# An antibody Fv against a DUF86 protein

The starting design was an antibody Fv set against a largely helical surface of a DUF86 domain-containing protein from Microbacteriaceae.

Target: MTHEFDRTDALLADIRDLVRHANLITARGREVFFDRADRTQQLAAKAIVIDLQAAVERLPEGYRDRHPEVAWAELQAMRNYLANDYANTDYQIVWNTLVTDFPRLLVQLGIA

Starting design: VH: EVQLQQSGTVLARPGTSVKMSCKASGYIFIIYSIHWVKQRPGQGLEWIGSILPYDGKTNYKQKFKGKAKLTAVTSASTAYMEVNSLTNEDSAVYYCTRRELGGILDYWGQGTLVTVSA VL: DIQMTQTTSSLSASLGDRVTIGCRASQDIGSALNWYQQKPDGAVRLLIYYADRLQSGVPSRFSGSGSGTHFSLTISNLEQEDIGTYFCHQYRSRTLTFGSGTKLEIK

This is the structural model for those sequences.
């Protein structure tokens, strides 16, 4: 009946697809990710983190209220942090986000 | 890596206050909330409240509102808890712990023992 | 507040044993349940999150199960370093609560 249902499903599908691509990056391994001669994986991973945070922020308040176990404020702080300090991105943090935080987030959202 | 180093043991008199610290390292301090947990001797764990250092926003369990005060100094990557008007009921080990982005308390400090006695 | 109940306050077991520790929630928490180990020196670490997911760096002899209101932690092939107190913890609500703990000792 509401725009909430249509947007929520679409946003969750976008989140799942972004994490699927993050998994392709982590599957290539740390050595490829931290190769100083080829920063392609790092740049793609940062874009994935930013886009995922944007999709999470667009989730309706009703959906967020039904999932108080998710760290919504922390997710928003991460997006704001990455947006404000572009030149000093610590790619170890980006890597840890992909490996640890994203799989846990999918579990909490019920879309793993 | 991720470490939460808490301040040392406190011996305090009733009616005074204590302020303890939780210094974080190995991650971006400001984007993860710090939660505080109380454990009286021989008893279980009781949640006190949380602070998100990014914006300083706090949440408290009702019984601790006005009793505990949570703050953070982002430049020092350190969270603080002050407990006022100490009584014997405040004698406990106090833990800080980090809430990660999936909502889980995944790393804990070593605890601060507070003993309140006359 | 959601009450978390661990009816067994202490357990004594032998090396190599399989032990199971139970936990009940006073209302449906889905799978928003963690298990923590507190060592005798007071150090606390996460073992299991989301009821059945193993935390990185935790031995696979630890496993969790359950959903809704009934949960268990299983430790197989018990080792000396497993001495400690085990707590369940719910994070379904904004007010976090813990079980009272189950102390595990090795005979």
């Amino acid at each position: 009946m509401t725009h909430e249902f249509d947007r929520t499903d679409a946003l969750l599908a976008d989140i799942r697809d972004l994490v699927r691509h993050a998994n392709l990056i982590t599957a290539r391994g740390r050595e490829v990710f931290f190769d100083r001669a080829d920063r392609t994986q790092q740049l793609a991973a940062k874009a994935i983190v930013i886009d995922l945070q944007a999709a999470v922020e667009r989730l309706p308040e009703g959906y967020r209220d039904r999932h108080p176990e998710v760290a919504w404020a922390e997710l928003q702080a991460m997006r704001n942090y990455l947006a404000n300090d572009y030149a000093n991105t610590d790619y170890q943090i980006v890597w840890n986000t992909l490996v640890t935080d994203f799989p846990r987030l999918l579990v909490q959202l019920g879309i793993a | 890596e991720v470490q939460l180093q808490q301040s040392g043991t406190v011996l305090a008199r009733p009616g005074t206050s204590v302020k303890m610290s939780c210094k974080a390292s190995g991650y971006i301090f400001i984007i993860y909330s710090i939660h505080w947990v109380k454990q009286r001797p021989g008893q279980g764990l009781e949640w006190i409240g949380s602070i998100l250092p990014y914006d300083g926003k706090t949440n408290y369990k009702q019984k601790f509102k006005g009793k505990a005060k949570l703050t953070a100094v982002t430049s020092a990557s350190t969270a603080y808890m002050e407990v006022n008007s100490l009584t014997n009921e405040d004698s406990a080990v106090y833990y800080c712990t980090r809430r990660e982005l999936g909502g889980i308390l995944d790393y804990w400090g070593q605890g601060t023992l507070v003993t309140v006695s006359a | 507040d959601i009450q978390m109940t661990q009816t067994t306050s202490s357990l004594s077991a032998s090396l190599g044993d399989r032990v199971t520790i139970g936990c009940r929630a006073s209302q449906d928490i889905g799978s928003a349940l963690n298990w923590y180990q507190q060592k005798p020196d007071g150090a606390v670490r996460l073992l299991i999150y989301y009821a059945d997911r193993l935390q990185s760096g935790v031995p696979s002899r630890f496993s969790g199960s359950g959903s809704g209101t009934h949960f268990s932690l299983t430790i197989s092939n018990l080792e000396q370093e497993d001495i400690g107190t085990y707590f369940c913890h719910q994070y379904r609500s904004r007010t976090l609560t813990f079980g009272s703990g189950t102390k595990l000792e090795i005979k």

All structures were modelled, and every statement about binding is a prediction drawn from those models. Numbering runs sequentially along each chain. Antibody residues are marked heavy or light, and unmarked residues belong to the target.

Heavy CDR-H1 and CDR-H2 lay along the helix running from A73 to Y81. Heavy CDR-H3 sat centrally, reaching E74, L75 and D101. Light CDR-L2 faced R104 and V107, while light CDR-L3 met the loop around E69. Each variant was compared with the working design, the best so far, and its replacements were kept only if it ranked higher.

## Around R104 and Q108

Light Q55R in CDR-L2, together with light Y91K in CDR-L3, reduced predicted binding. Light Q55 had hydrogen-bonded to R104, and arginine put a positive charge beside it instead. Light K91 still reached E69 but gave up the tyrosine's packing and hydrogen bond with Q108. Either change could have been costly.

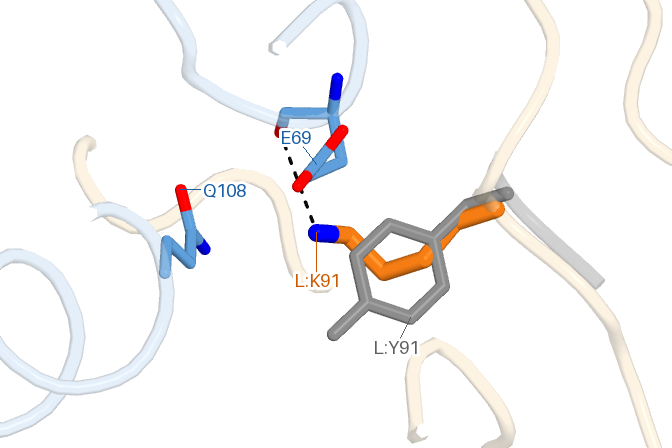
Light Y91K near target E69 and Q108, with the old side chain gray, the new one orange and target residues blue. Throughout, dashed lines are the polar contacts of just the one model drawn; a bond that most other predictions lack is treated as absent in the text.

Heavy L52F, heavy G102A, light Q55D and light T95V together improved predicted binding, and this variant became the working design. Light D55 turned the hydrogen bond with R104 into a salt bridge. Heavy F52, in CDR-H2, spread from A73 onto E74 and A77. In CDR-H3, heavy A102 kept its backbone hydrogen bond to Q108 and added packing against R104 and Q108, while nearby heavy R99 gained a salt bridge with E74. Light V95 made no lasting contact. Complementary charge and fuller packing probably helped, though their shares could not be separated.

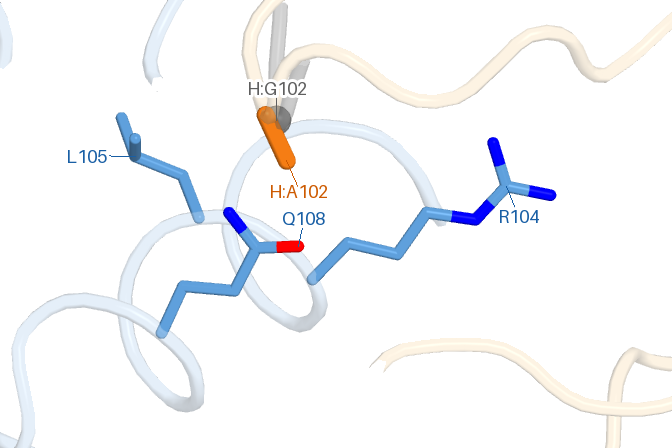
Heavy G102A with target R104, L105 and Q108.

## The CDR-H1 edge

Trimming CDR-H1 with heavy I28V and heavy I31V gave a variant that ranked higher, and both valines were carried forward. Heavy V28 rested on Y81 and I93, as the isoleucine had. Heavy V31 kept A77 and M78 and also reached Y81. Smaller branched side chains may have seated better on this hydrophobic patch, but some packing disappeared elsewhere, and the contacts did not fully explain the gain.

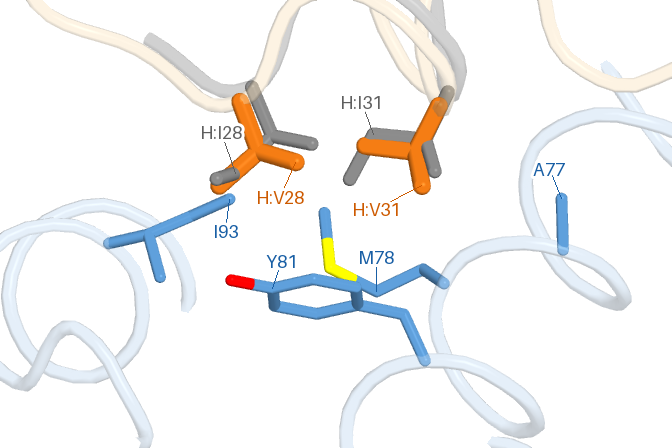
Heavy I31V and I28V with target A77, M78, Y81 and I93.

## The polar contacts flanking CDR-H3

With heavy Y32R, heavy S33D, light Y50R and light R92Q, predicted binding fell sharply. In CDR-H1, heavy R32 formed a salt bridge with D101 but lost the tyrosine's packing on M78, and heavy D33 placed a negative charge against E74, where serine had made a hydrogen bond. Light R50, in CDR-L2, paired with E69. Light Q92, in CDR-L3, lost the arginine's hydrogen bond to the R66 backbone and its salt bridge with E69. The new ion pairs apparently could not offset the repulsion and lost contacts.

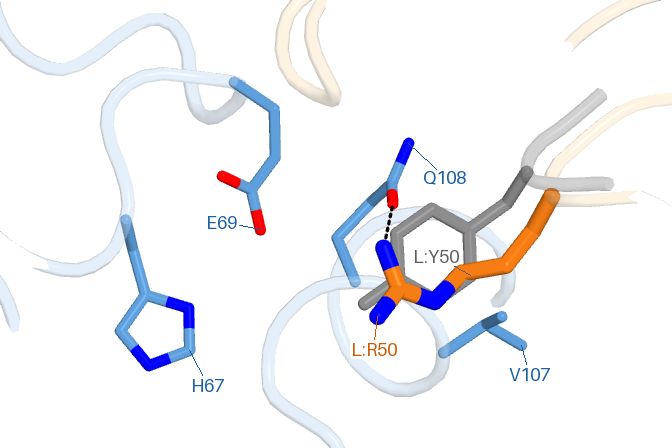
Light Y50R with target H67, E69, V107 and Q108.

The variant carrying heavy S33G, light Y49E and light D55V ranked far lower. Light E49, a framework position, added a salt bridge to the tyrosine's packing on R104, but light V55 abandoned its own bridge to that arginine. Heavy G33 had no hydroxyl to offer E74, and hydrogen bonds to Q108 were lost too. Moving the acid to another position was not enough in this combination.

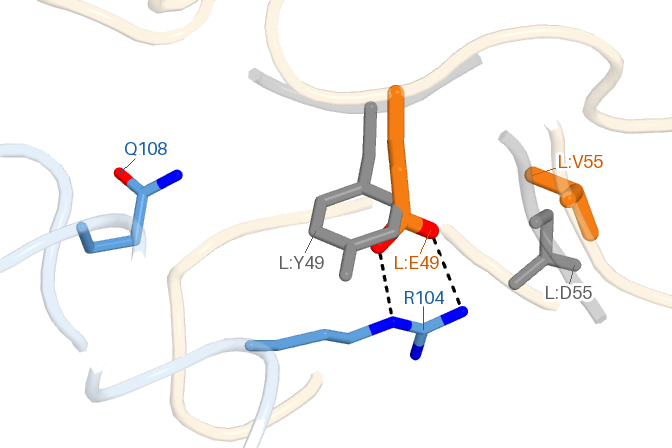
Light Y49E and D55V with target R104 and Q108.

Pairing heavy Y32P with light Y50R reduced predicted binding. Proline only grazed E74, giving up the tyrosine's contact with M78 and hydrogen bond to D101. Light R50 again bridged to E69 and lay against V107 and Q108, but lacked the tyrosine's hydrogen bond to the Q108 backbone. A ring tipped with a hydroxyl seemed better suited to these partly polar sites.

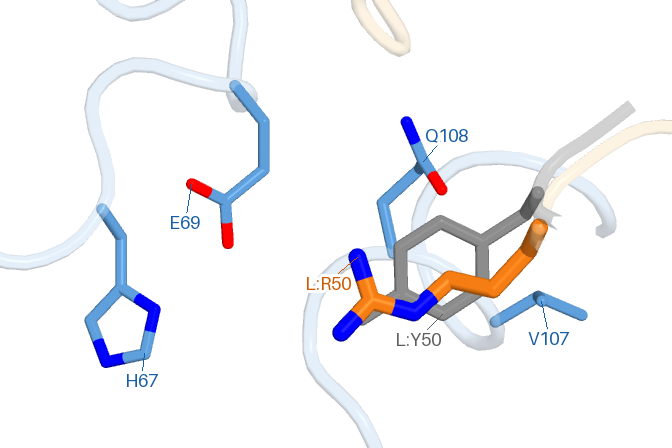
Light Y50R beside target H67, E69, V107 and Q108.

Heavy I104W, light D55N and light R92H brought a large drop in predicted binding. The CDR-H3 tryptophan packed on R104, which isoleucine had only brushed. However, neutral light N55 offered R104 just a hydrogen bond in place of the salt bridge. Light H92 scarcely met P68 and E69 and no longer bonded to R66, presumably because histidine lacks arginine's reach.

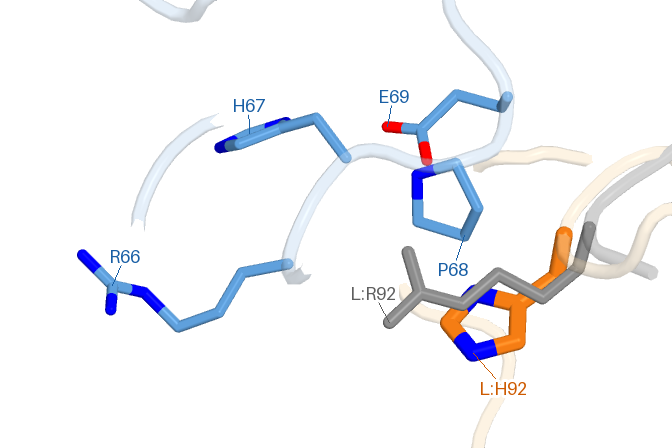
Light R92H with target R66, H67, P68 and E69.

## CDR-H3 against T100, D101 and R104

Predicted binding was essentially unchanged by heavy Y54F, heavy D106Y and light R53M, so none was kept. Heavy F54 still lay on A77, and light M53 on V107, suggesting that these CDR-H2 and CDR-L2 positions mainly supplied nonpolar surface. In CDR-H3, heavy Y106 traded a salt bridge with R104 for packing, and heavy E100 lost its bridge as well. Those heavy-chain ion pairs appeared dispensable.

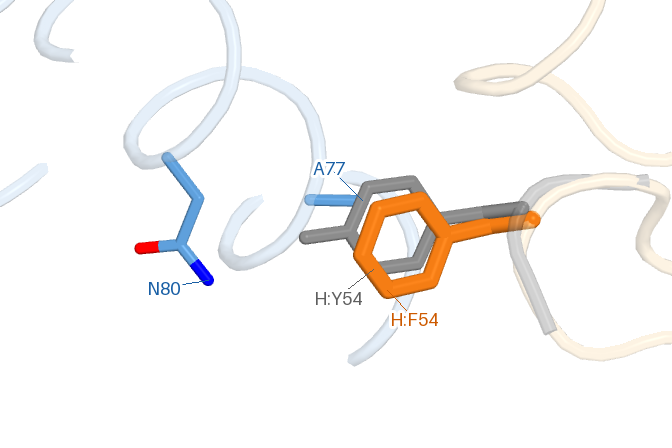
Heavy Y54F with target A77 and N80.

Heavy E100L, heavy D106L and light R94K produced a variant that ranked higher and took over as the working design. Heavy E100 had paired with R104 but also sat close to the like-charged D101. Leucine removed that conflict and packed on T100 and D101, while neighbouring heavy L101 gained a backbone hydrogen bond to D101. Heavy L106 made only glancing contact, and light K94 in CDR-L3 stayed clear of the target. Relieving repulsion plausibly outweighed the loss of salt bridges, including that between light R92 and E69.

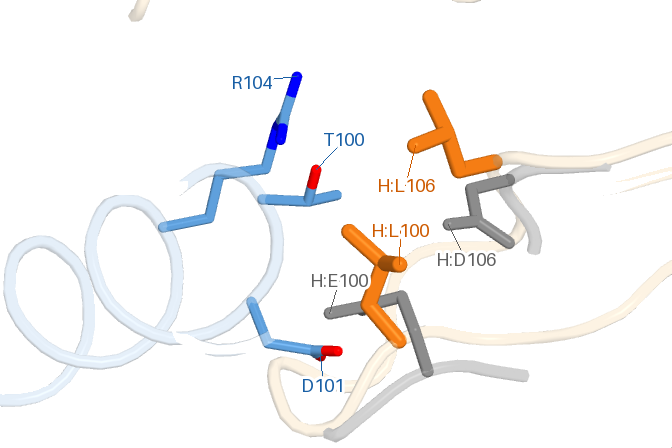
Heavy E100L and D106L with target T100, D101 and R104.

The combination of heavy L100Q, heavy L106A, light Y91T and light R92K greatly reduced predicted binding. Heavy Q100 exchanged the leucine's packing for hydrogen bonds to D101 and R104, and heavy A106 fell out of contact. Light T91 lost the ring's hold on E69 and Q108. Light K92 kept the bond to R66 but no longer rested on P68. Lost packing across both chains was the likeliest cause.

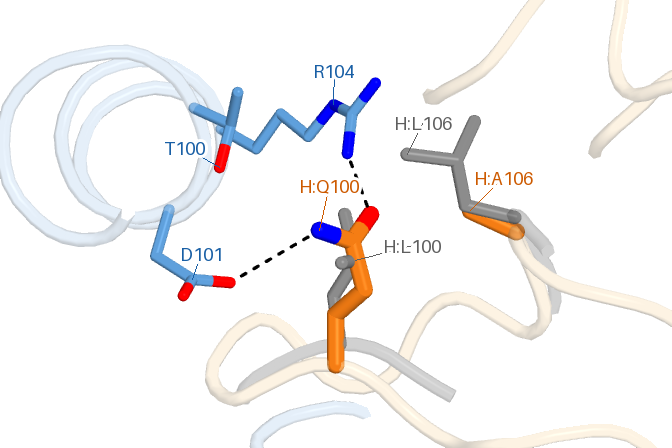
Heavy L100Q and L106A with target T100, D101 and R104.

## From the E69 loop to E74

Heavy G103I, light Y49Q, light Y50L and light R92Q together ranked far lower. At the CDR-H3 position where glycine had hardly engaged the target, heavy I103 packed on E69 and made backbone hydrogen bonds to E69 and Q108. Light Q49 kept contact with R104 and bonded to its backbone. But light L50 left Q108 for V107, light Q92 let go of R66, and heavy R99 lost its salt bridge with E74. The new contacts seemingly did not make up for those displaced.

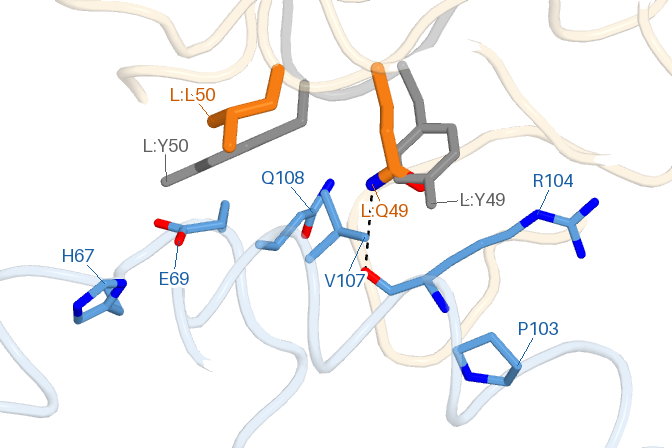
Light Y49Q and Y50L with target H67, E69, P103, R104, V107 and Q108.

Introducing lysines through heavy S33K and heavy R99K reduced predicted binding. Heavy K33 leaned on E74 without forming a salt bridge or preserving the serine's hydrogen bond. Heavy K99 kept the bridge to E74 but lost the arginine's packing on A71, and heavy F52 slipped off A77. Near this glutamate, fit appeared to matter more than extra positive charge.

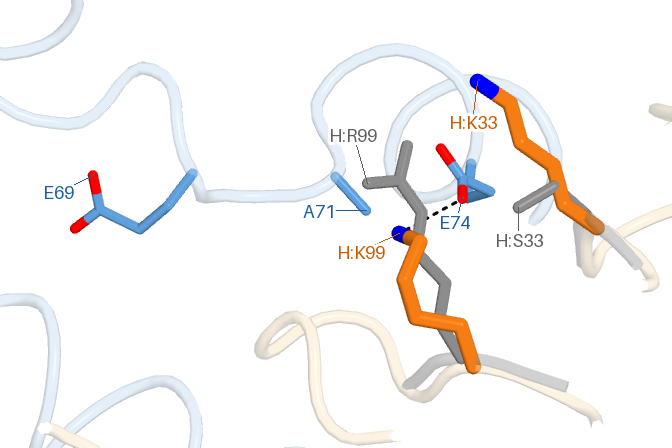
Heavy R99K and S33K with target E69, A71 and E74.

A variant with heavy S33P, heavy L101E, light Y50F and light D55V ranked much lower. It could not be placed reliably on the target, so its contacts were unknown. Heavy L101 had nestled among E74, L75 and D101, where a glutamate would be expected to meet repulsion. The other replacements removed the groups that had bonded to E74, Q108 and R104.

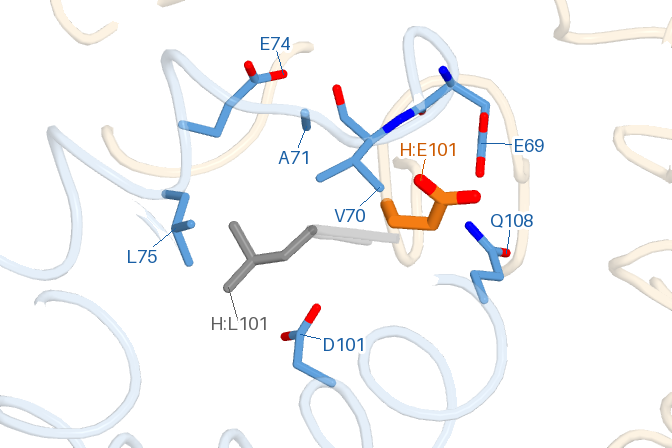
Heavy L101E, with the variant laid onto the earlier design's pose, near target E69, V70, A71, E74, L75, D101 and Q108.

## The CDR-H3 base and CDR-H2

Predicted binding was reduced with heavy R98H, heavy L100F and light D55N. Heavy H98, at the base of CDR-H3, lost the arginine's marginal contact with D101, while heavy F100 covered T100 and D101 much as leucine had. The clearest loss was at light N55, where the salt bridge to R104 again became a hydrogen bond. Light R92 recovered its bridge to E69 without rescuing the variant.

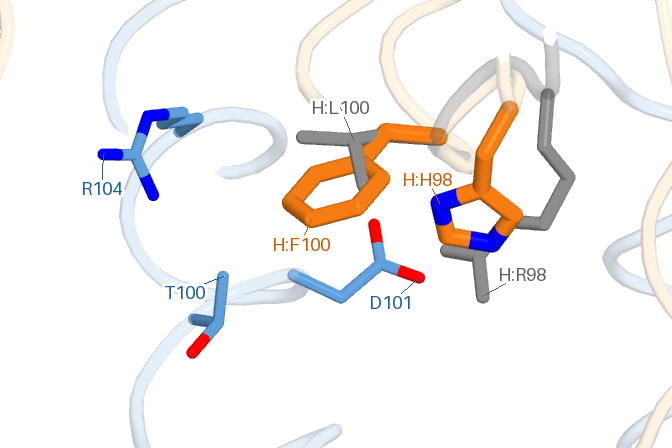
Heavy L100F and R98H with target T100, D101 and R104.

Heavy F52D, light D55T and light S56H cut predicted binding substantially. Aspartate lost the phenylalanine's packing on A73, E74 and A77, a surface that is nonpolar or acidic and probably unwelcoming to a carboxylate. Neighbouring heavy Y54 also came away from A77. In CDR-L2, light T55 no longer engaged R104, and light H56 skimmed it just as serine had.

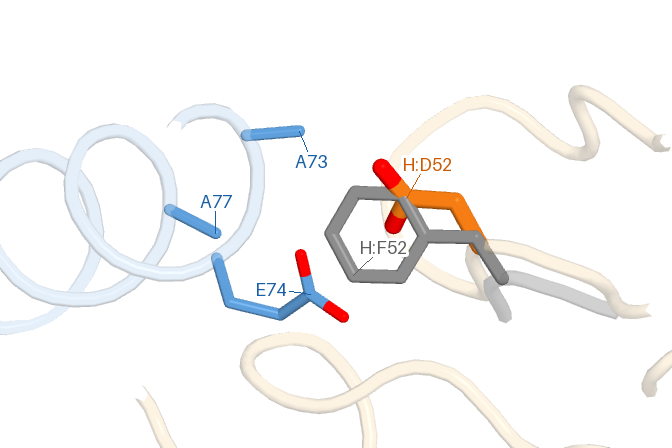
Heavy F52D with target A73, E74 and A77.

## What the target wants

The best design carried heavy I28V, I31V, L52F, E100L, G102A and D106L, with light Q55D, R94K and T95V. It ranked far higher than the start, and its interface was modelled with confidence.

Final design: VH: EVQLQQSGTVLARPGTSVKMSCKASGYVFIVYSIHWVKQRPGQGLEWIGSIFPYDGKTNYKQKFKGKAKLTAVTSASTAYMEVNSLTNEDSAVYYCTRRLLAGILLYWGQGTLVTVSA VL: DIQMTQTTSSLSASLGDRVTIGCRASQDIGSALNWYQQKPDGAVRLLIYYADRLDSGVPSRFSGSGSGTHFSLTISNLEQEDIGTYFCHQYRSKVLTFGSGTKLEIK

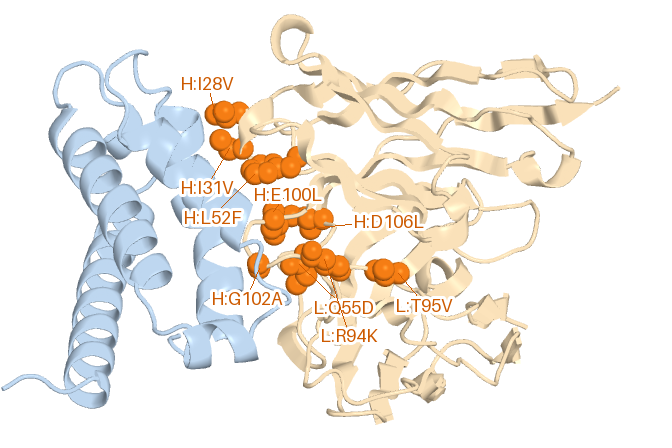
The final complex, with the target pale blue, the antibody pale orange and side chains that differ from the start as orange spheres.

Because replacements always came in groups, preferences at single positions remained inferences. On the heavy chain, the predictions favored valines at 28 and 31 against the Y81 patch, phenylalanine at 52 over A73 and A77, and tyrosine at 32 between M78 and D101. E74 was best met by heavy S33 and heavy R99. In CDR-H3, they favored leucines at heavy 100 and 101 around D101, with alanine at heavy 102 against R104.

On the light chain, they favored aspartate at 55 opposite R104, and every variant that removed it ranked lower. They also favored keeping the tyrosines at light 49, 50 and 91 around R104 and Q108, and arginine at light 92, reaching the R66 backbone and P68. Light 53 and heavy 54 looked more tolerant.

The predictions argued against acids beside E74 or D101, a positive charge at light 55, and giving up well-seated packing for an additional salt bridge.